Researcher: The target is the phage gp6-like head-tail connector protein.

Target sequence: MALPEGLLEAVKNYLDITWEDPAGDEKLSGIIARGIKYVDGIAGAEMDYTVEDKPRELLFDYCRYARSNALDEFQKNYLHELLTLQLNQEVASYEAANTDIQ

Starting minibinder: SSPEEDERKAERLISLLLSALKADLEEAERLVREADRVALELGNDDVIADARKLISFVLKVARKKYEEAQAQ

Co-folded model of the target and the binder:
Amino acid sequence: MALPEGLLEAVKNYLDITWEDPAGDEKLSGIIARGIKYVDGIAGAEMDYTVEDKPRELLFDYCRYARSNALDEFQKNYLHELLTLQLNQEVASYEAANTDIQ
Amino acid sequence: SSPEEDERKAERLISLLLSALKADLEEAERLVREADRVALELGNDDVIADARKLISFVLKVARKKYEEAQAQ
């Protein structure tokens, strides 16, 4: 899976990974791909991870927890943020389906 | 409250708001009052603010549908 341009390096910077480790990069790329699918699944839509917004923040923290084998803790600790992402996307979906709502 | 209780409340909040979007005005008003109560029980300021934004939207939809039905 090809990641969005610059995303791997951005996640590495967030995680303070400053050394060369191609095998580590491949592993992290897999974590990022799974994180994208997870956050998109919560939202019910494909999110844009190249902009500084909530989906990108959630993805970065997903990766931080995944590296520590603590994804259950991520889901518990970020429940409220994941909930607000889901709520906002449900309204956007409904507005798109109902063009006469002001 | 426990993480399990919070998860149940989050699921309930979503369910209430989605149901309210499909309801007539009287039922939508009842459902959003319950949704506000659940959001307050979750105790997170960002969730409460976002839930109230959605509640306002839901009521706008329900009122518009009611007014259009009265004008028919």

Modeller: All structures and effects here come from computational prediction, not measurement.

Researcher: Binder Val47, in helix 3, rests against target His80, Leu83 and Thr84. What does Val47Ile do?

Modeller: The modelled interaction gets weaker, and the binder has no reliable placement. The extra methyl group may crowd a tight spot.

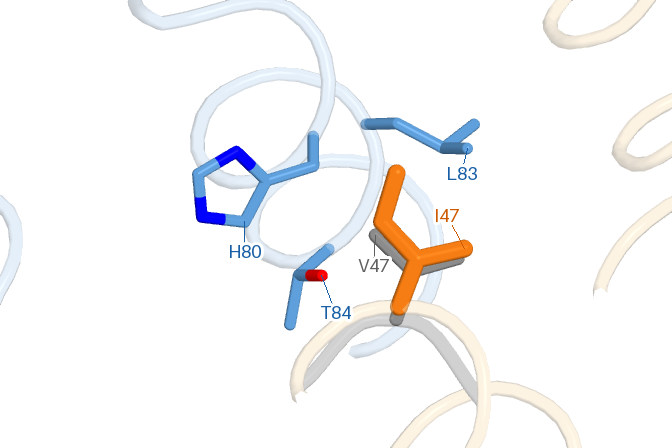
Val47Ile is shown with the old side chain gray, the new one orange, and target His80, Leu83 and Thr84 blue. Throughout, dashed lines are the polar contacts of just the one model drawn; a bond that most other predictions lack is treated as absent in the text.

Researcher: And Leu21Tyr, in helix 1, where leucine touches target Tyr94?

Modeller: That is expected to hurt. The bound arrangement becomes uncertain, perhaps because a rigid ring fits poorly beside Tyr94. The starting design remains our reference.

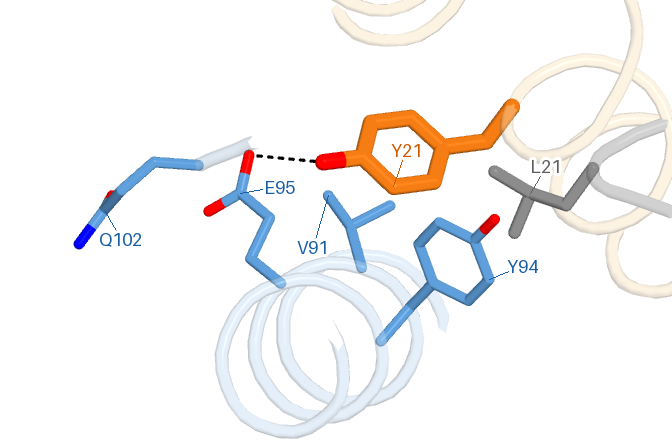
Leu21Tyr appears with target Val91, Tyr94, Glu95 and Gln102.

Researcher: Phe57Val removes a helix 3 ring that meets target Tyr94, Glu95 and Ile101. What follows?

Modeller: The modelled interaction gets much stronger, and this becomes the reference. Val57 keeps only Tyr94, and binder Val61 loses target Ile101. Lost contacts don't explain a gain, but the bulky ring may have kept the helices from settling together.

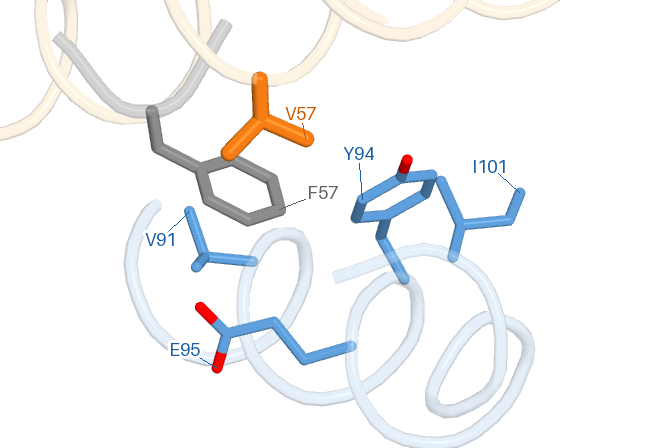
Phe57Val appears with target Val91, Tyr94, Glu95 and Ile101.

Researcher: Next door, binder Val58 has no consistent target contact. What about Val58Ile?

Modeller: It is more likely to bind, by the model, and is carried forward. Ile58 also lacks a consistent contact, but binder Val61 now reaches target Asn98, suggesting an indirect effect on how helix 3 sits.

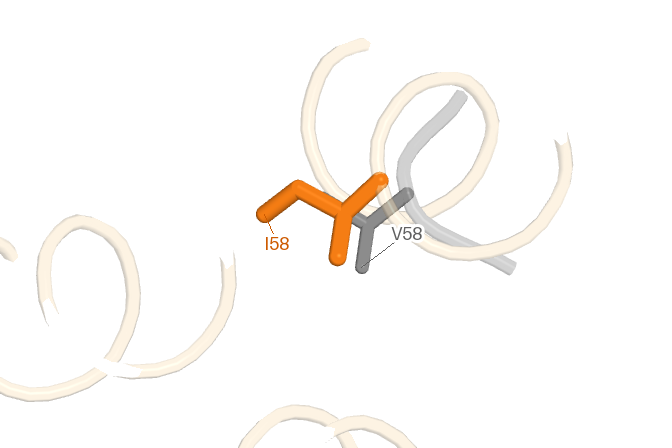
Val58Ile is shown with no target residue near enough to draw.

Researcher: Take Ile14Asp + Val61Tyr + Lys64Arg. In helix 1, Ile14 touches target Leu83, Gln86 and Leu87. In helix 3, Val61 meets target Tyr94, Asn98 and Ile101, and Lys64 forms a salt bridge with Asp100.

Modeller: Together they are expected to hurt badly, and no dependable complex emerges. Burying aspartate's charge among leucines is a plausible cause, though the substitutions aren't separated.

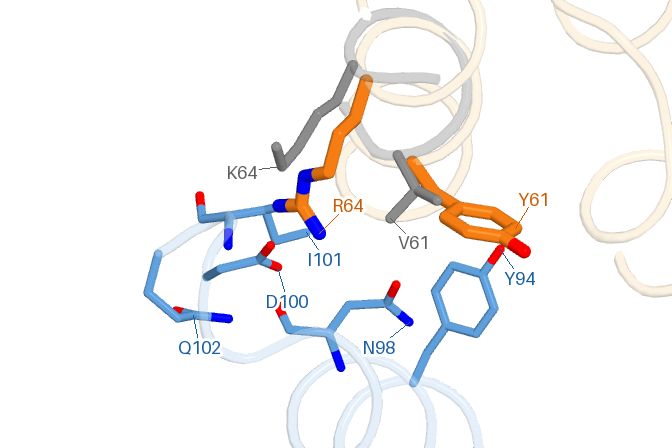
Val61Tyr + Lys64Arg is overlaid on the reference pose, with target Tyr94, Asn98, Asp100, Ile101 and Gln102.

Researcher: How does Val47Tyr fare, with that valine now against target His80 and Leu83?

Modeller: Binding is far less likely, by the model, which cannot place the binder with confidence. The ring is probably too large for this site.

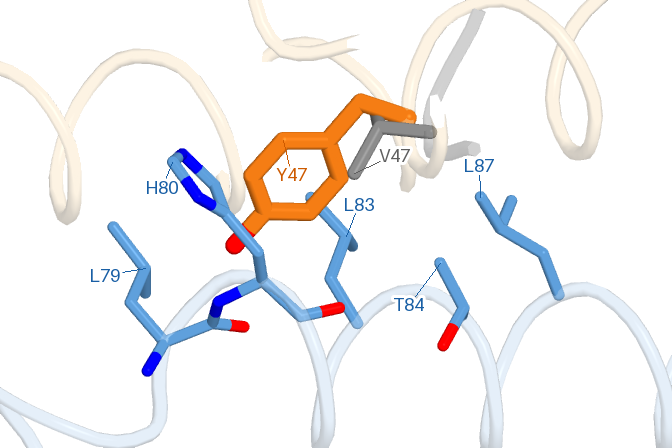
Val47Tyr is overlaid on the reference pose, with target Leu79, His80, Leu83, Thr84 and Leu87.

Researcher: Consider Leu18Arg + Leu21Lys + Leu54Phe. In helix 1, Leu18 grazes target Glu90, and Leu21 has side-chain contact and a backbone hydrogen bond with Tyr94. In helix 3, Leu54 touches target Glu90 and Val91.

Modeller: The combination is expected to help and becomes the reference. Arg18 and Lys21 form salt bridges with target Glu90, and Lys21 stays against Tyr94. Phe54 keeps leucine's partners and adds Tyr94, which binder Ile58 now touches too. Fuller packing around that tyrosine may contribute, but no single substitution can take the credit.

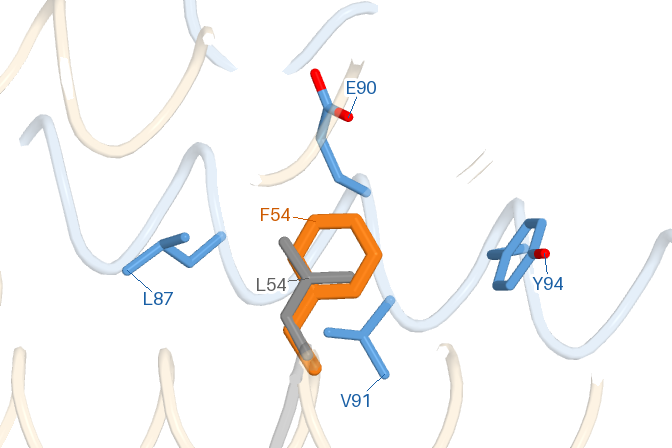
Leu54Phe appears with target Leu87, Glu90, Val91 and Tyr94.

Researcher: On this reference, binder Val47 contacts target His80, Leu83 and Thr84. What does Val47Ile do here?

Modeller: It weakens the modelled interaction. Ile47 keeps His80 and Leu83 but loses Thr84, so the larger side chain seems to fit less well.

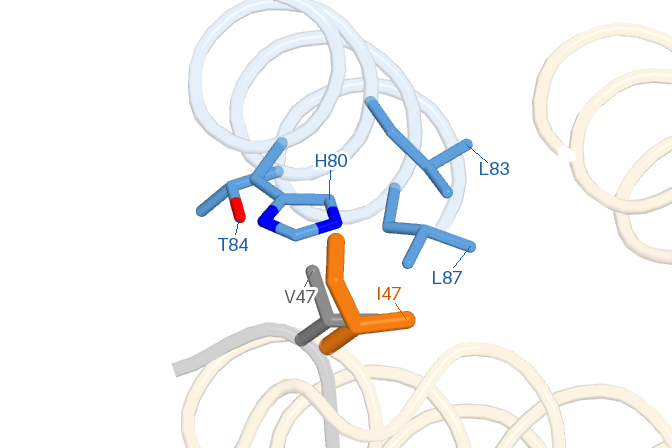
Val47Ile appears with target His80, Leu83, Thr84 and Leu87.

Researcher: And Ile14Asp + Lys21Ile + Lys64Arg? Ile14 lies against target Leu83, Gln86 and Leu87, Lys21 against Glu90 and Tyr94, and Lys64 against Ile101.

Modeller: This variant is much less likely to bind, by the model, and its position is unresolved. I suspect the charge at binder position 14, although Lys64Arg accompanies it both times.

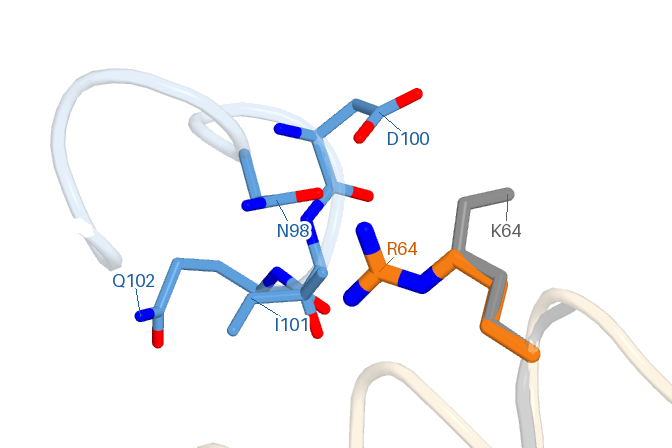
Lys64Arg is overlaid on the reference pose, with target Asn98, Asp100, Ile101 and Gln102.

Researcher: What about Val47Leu + Lys53Trp, both in helix 3? The valine touches target His80, Leu83 and Thr84, and the lysine touches Val91.

Modeller: The modelled interaction gets much weaker. Leu47 retains only Leu83, and binder Asp50 loses target Leu87. Trp53 adds target Glu95, while binder Phe54 and Val57 gain Leu87 and Val91 respectively. Those additions apparently cannot offset poorer seating near His80, though either substitution could be responsible.

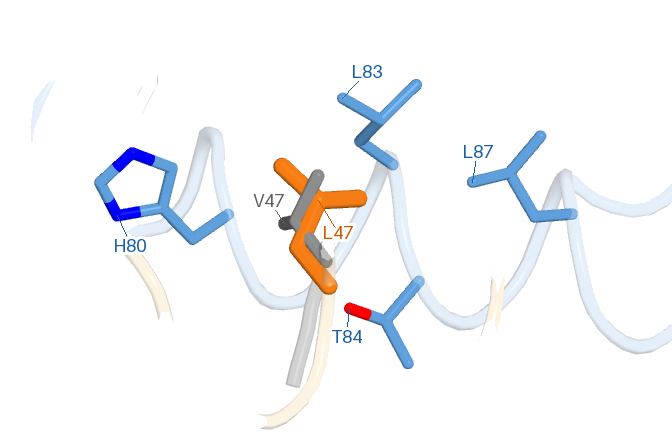
Val47Leu appears with target His80, Leu83, Thr84 and Leu87.

Researcher: Arg18Glu + Lys21Glu reverses both charges paired with target Glu90. What happens?

Modeller: The modelled interaction is essentially unchanged, and the reference stays. Both glutamates sit near Glu90's like charge, yet Glu18 still leans on it and Glu21 on target Tyr94. Binder Val57 replaces Lys53 against target Val91. The salt bridges seem to add little, perhaps because water screens these charges.

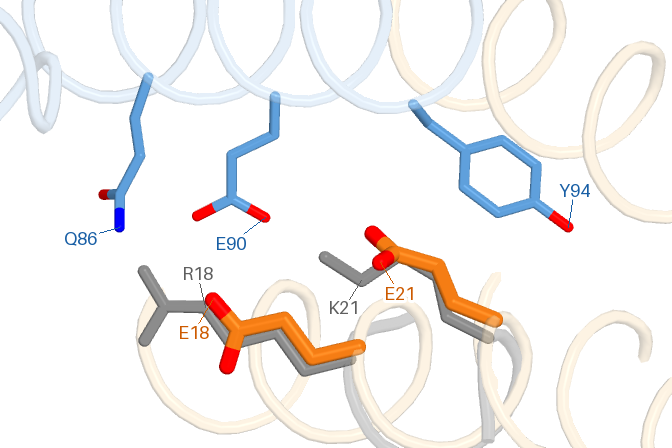
Arg18Glu + Lys21Glu appears with target Gln86, Glu90 and Tyr94.

Researcher: Take Leu17Lys + Lys21Ile + Asn44Glu. Leu17, in helix 1, brushes target Leu87, and Lys21 meets Glu90 and Tyr94. Asn44, in a binder loop, hydrogen-bonds to target His80.

Modeller: That is expected to hurt greatly, leaving no trustworthy structure of the complex. Disturbing the His80 bond or putting charge near Leu87 could explain it, and Lys21Ile may contribute.

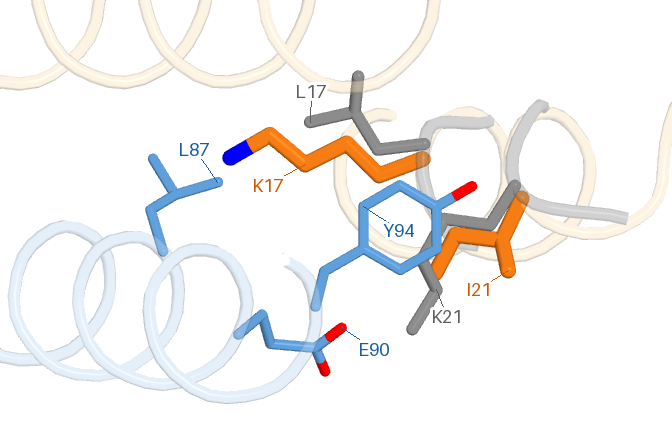
Leu17Lys + Lys21Ile is overlaid on the reference pose, with target Leu87, Glu90 and Tyr94.

Researcher: And Ala51Tyr + Ile58Val, in helix 3? The alanine just reaches target Leu87, and the isoleucine contacts Tyr94.

Modeller: By the model, binding becomes far less likely. Both contacts persist, while binder Lys53 loses target Val91. The contacts explain little, but tyrosine adds bulk without new packing, and Val58 undoes an earlier gain.

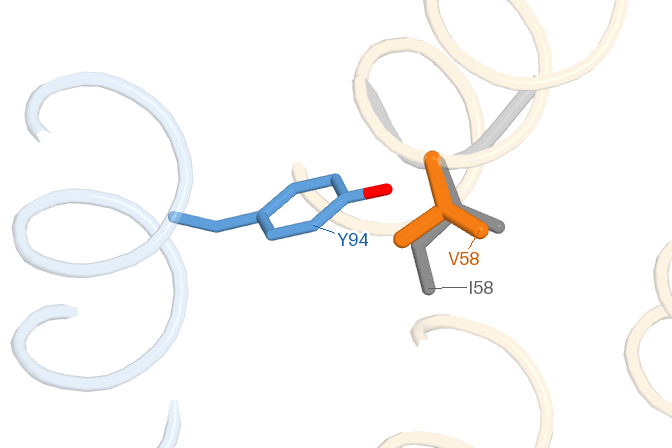
Ile58Val appears with target Tyr94.

Researcher: What of Arg18Asn + Phe54Trp? Arg18 pairs with target Glu90, and Phe54 sits against Glu90, Val91 and Tyr94.

Modeller: The modelled interaction weakens. Asn18 hardly reaches Glu90, and Trp54 trades Tyr94 for target Leu87. Since the salt bridge appears dispensable, the larger ring is the likelier cause.

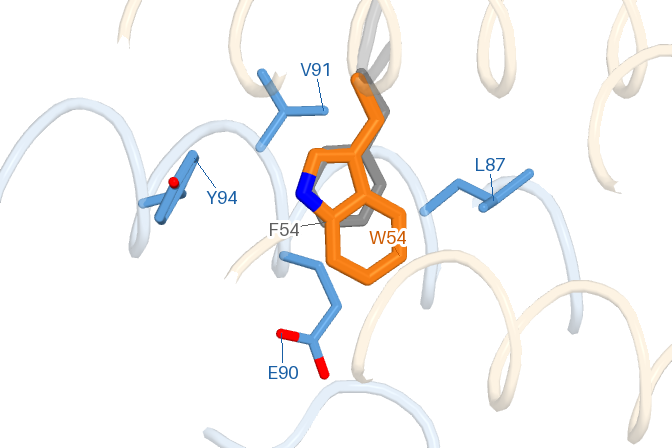
Phe54Trp appears with target Leu87, Glu90, Val91 and Tyr94.

Researcher: Consider Pro3Glu + Val47Tyr + Lys64His. Pro3, early in helix 1, touches target Lys76; Val47 meets His80, Leu83 and Thr84; and Lys64 meets Ile101.

Modeller: These are expected to hurt severely. Glu3 only skims target Lys76 and Leu79, while His64 keeps Ile101. Tyr47 hydrogen-bonds to the His80 backbone but loses Thr84. Its poor showing alone makes it the main suspect.

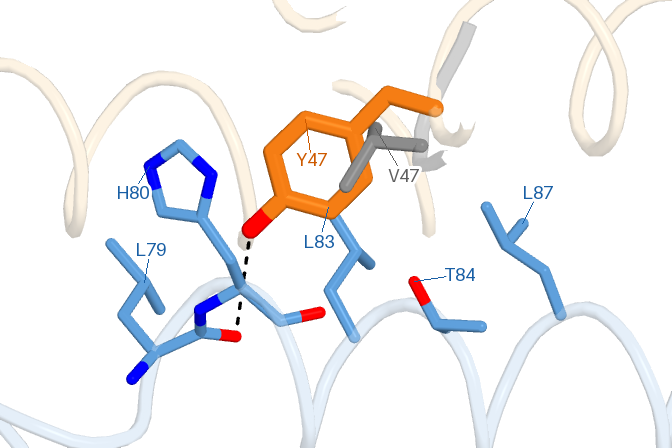
Val47Tyr appears with target Leu79, His80, Leu83, Thr84 and Leu87.

Researcher: Phe54Arg puts a positive charge where the ring meets target Glu90, Val91 and Tyr94. How does it fare?

Modeller: The modelled interaction gets far weaker. Arg54 forms a salt bridge with Glu90 but loses Tyr94. Binder Lys21 loses its own bridge, and Lys53 and Val57 lose target Val91 and Glu95 respectively. A charge pair apparently cannot replace the ring's packing.

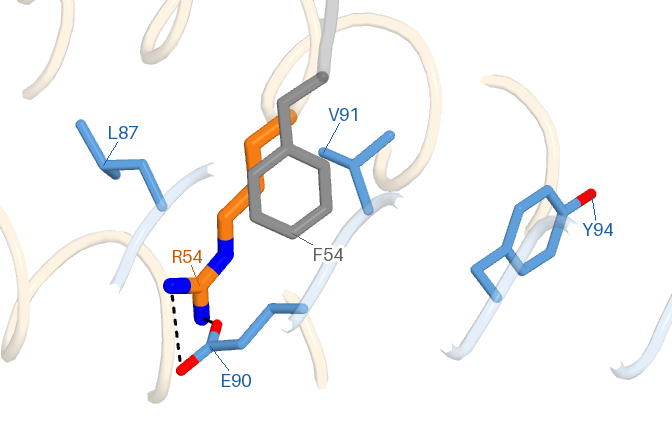
Phe54Arg appears with target Leu87, Glu90, Val91 and Tyr94.

Researcher: And Asp50Ser + Val57Leu, in helix 3? Asp50 touches target Leu87 and hydrogen-bonds to Asn88, while Val57 meets Tyr94 and Glu95.

Modeller: This variant is more likely to bind, by the model, and becomes the reference. Both positions keep their partners, and binder Val47 loses target Thr84, so the contacts don't explain the gain. Leucine may fill its space better, or serine may cost less to bury than aspartate.

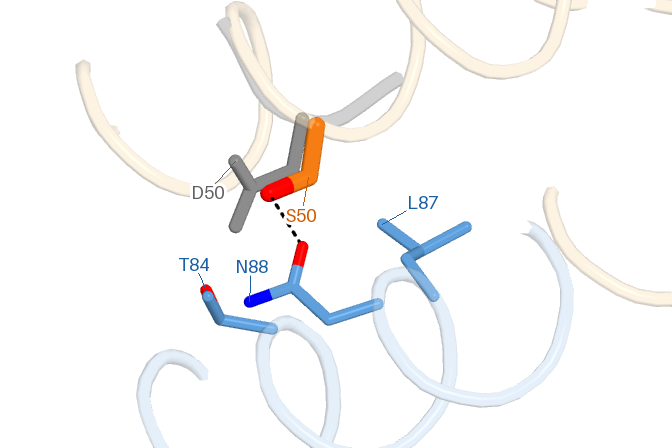
Asp50Ser appears with target Thr84, Leu87 and Asn88.

Researcher: Which design is best overall?

Modeller: That one, carrying Leu18Arg + Leu21Lys + Asp50Ser + Leu54Phe + Phe57Leu + Val58Ile. Its modelled interaction is much stronger than the starting design's, and its interface is confidently predicted.

Final sequence: SSPEEDERKAERLISLLRSAKKADLEEAERLVREADRVALELGNDDVIASARKFISLILKVARKKYEEAQAQ

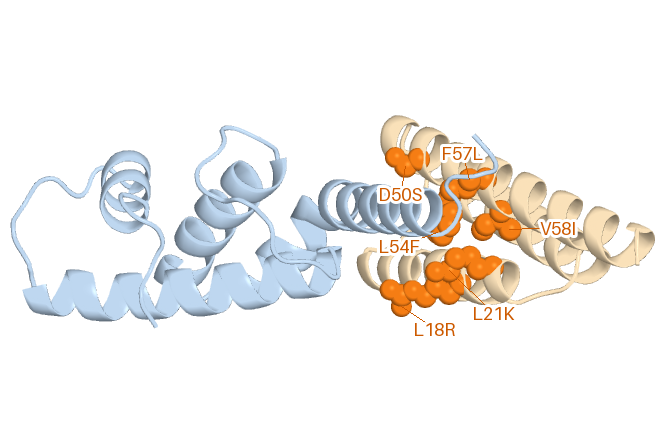
The final complex shows the target pale blue, the binder pale orange, and side chains changed from the start as orange spheres.

Researcher: What does this target want from a binder?

Modeller: The predictions favor closely sized nonpolar side chains along the target helix from His80 to Glu95. On the binder, that means valine at 47 against His80 and Leu83, probably isoleucine at 14 against Leu83 and Leu87, and a cluster around target Tyr94: phenylalanine at 54, leucine or valine at 57, and isoleucine at 58. The best design also keeps hydrogen bonds from binder Asn44 and Ser50 to target His80 and Asn88, though neither is tested alone. Charge at binder positions 18 and 21 appears flexible.

The predictions argue against enlarging binder residue 47, against aromatic rings at 21 or 57, and against arginine at 54. Aspartate at 14, tyrosine at 51 and tryptophan at 54 also look unfavorable, though that evidence comes only from combined substitutions.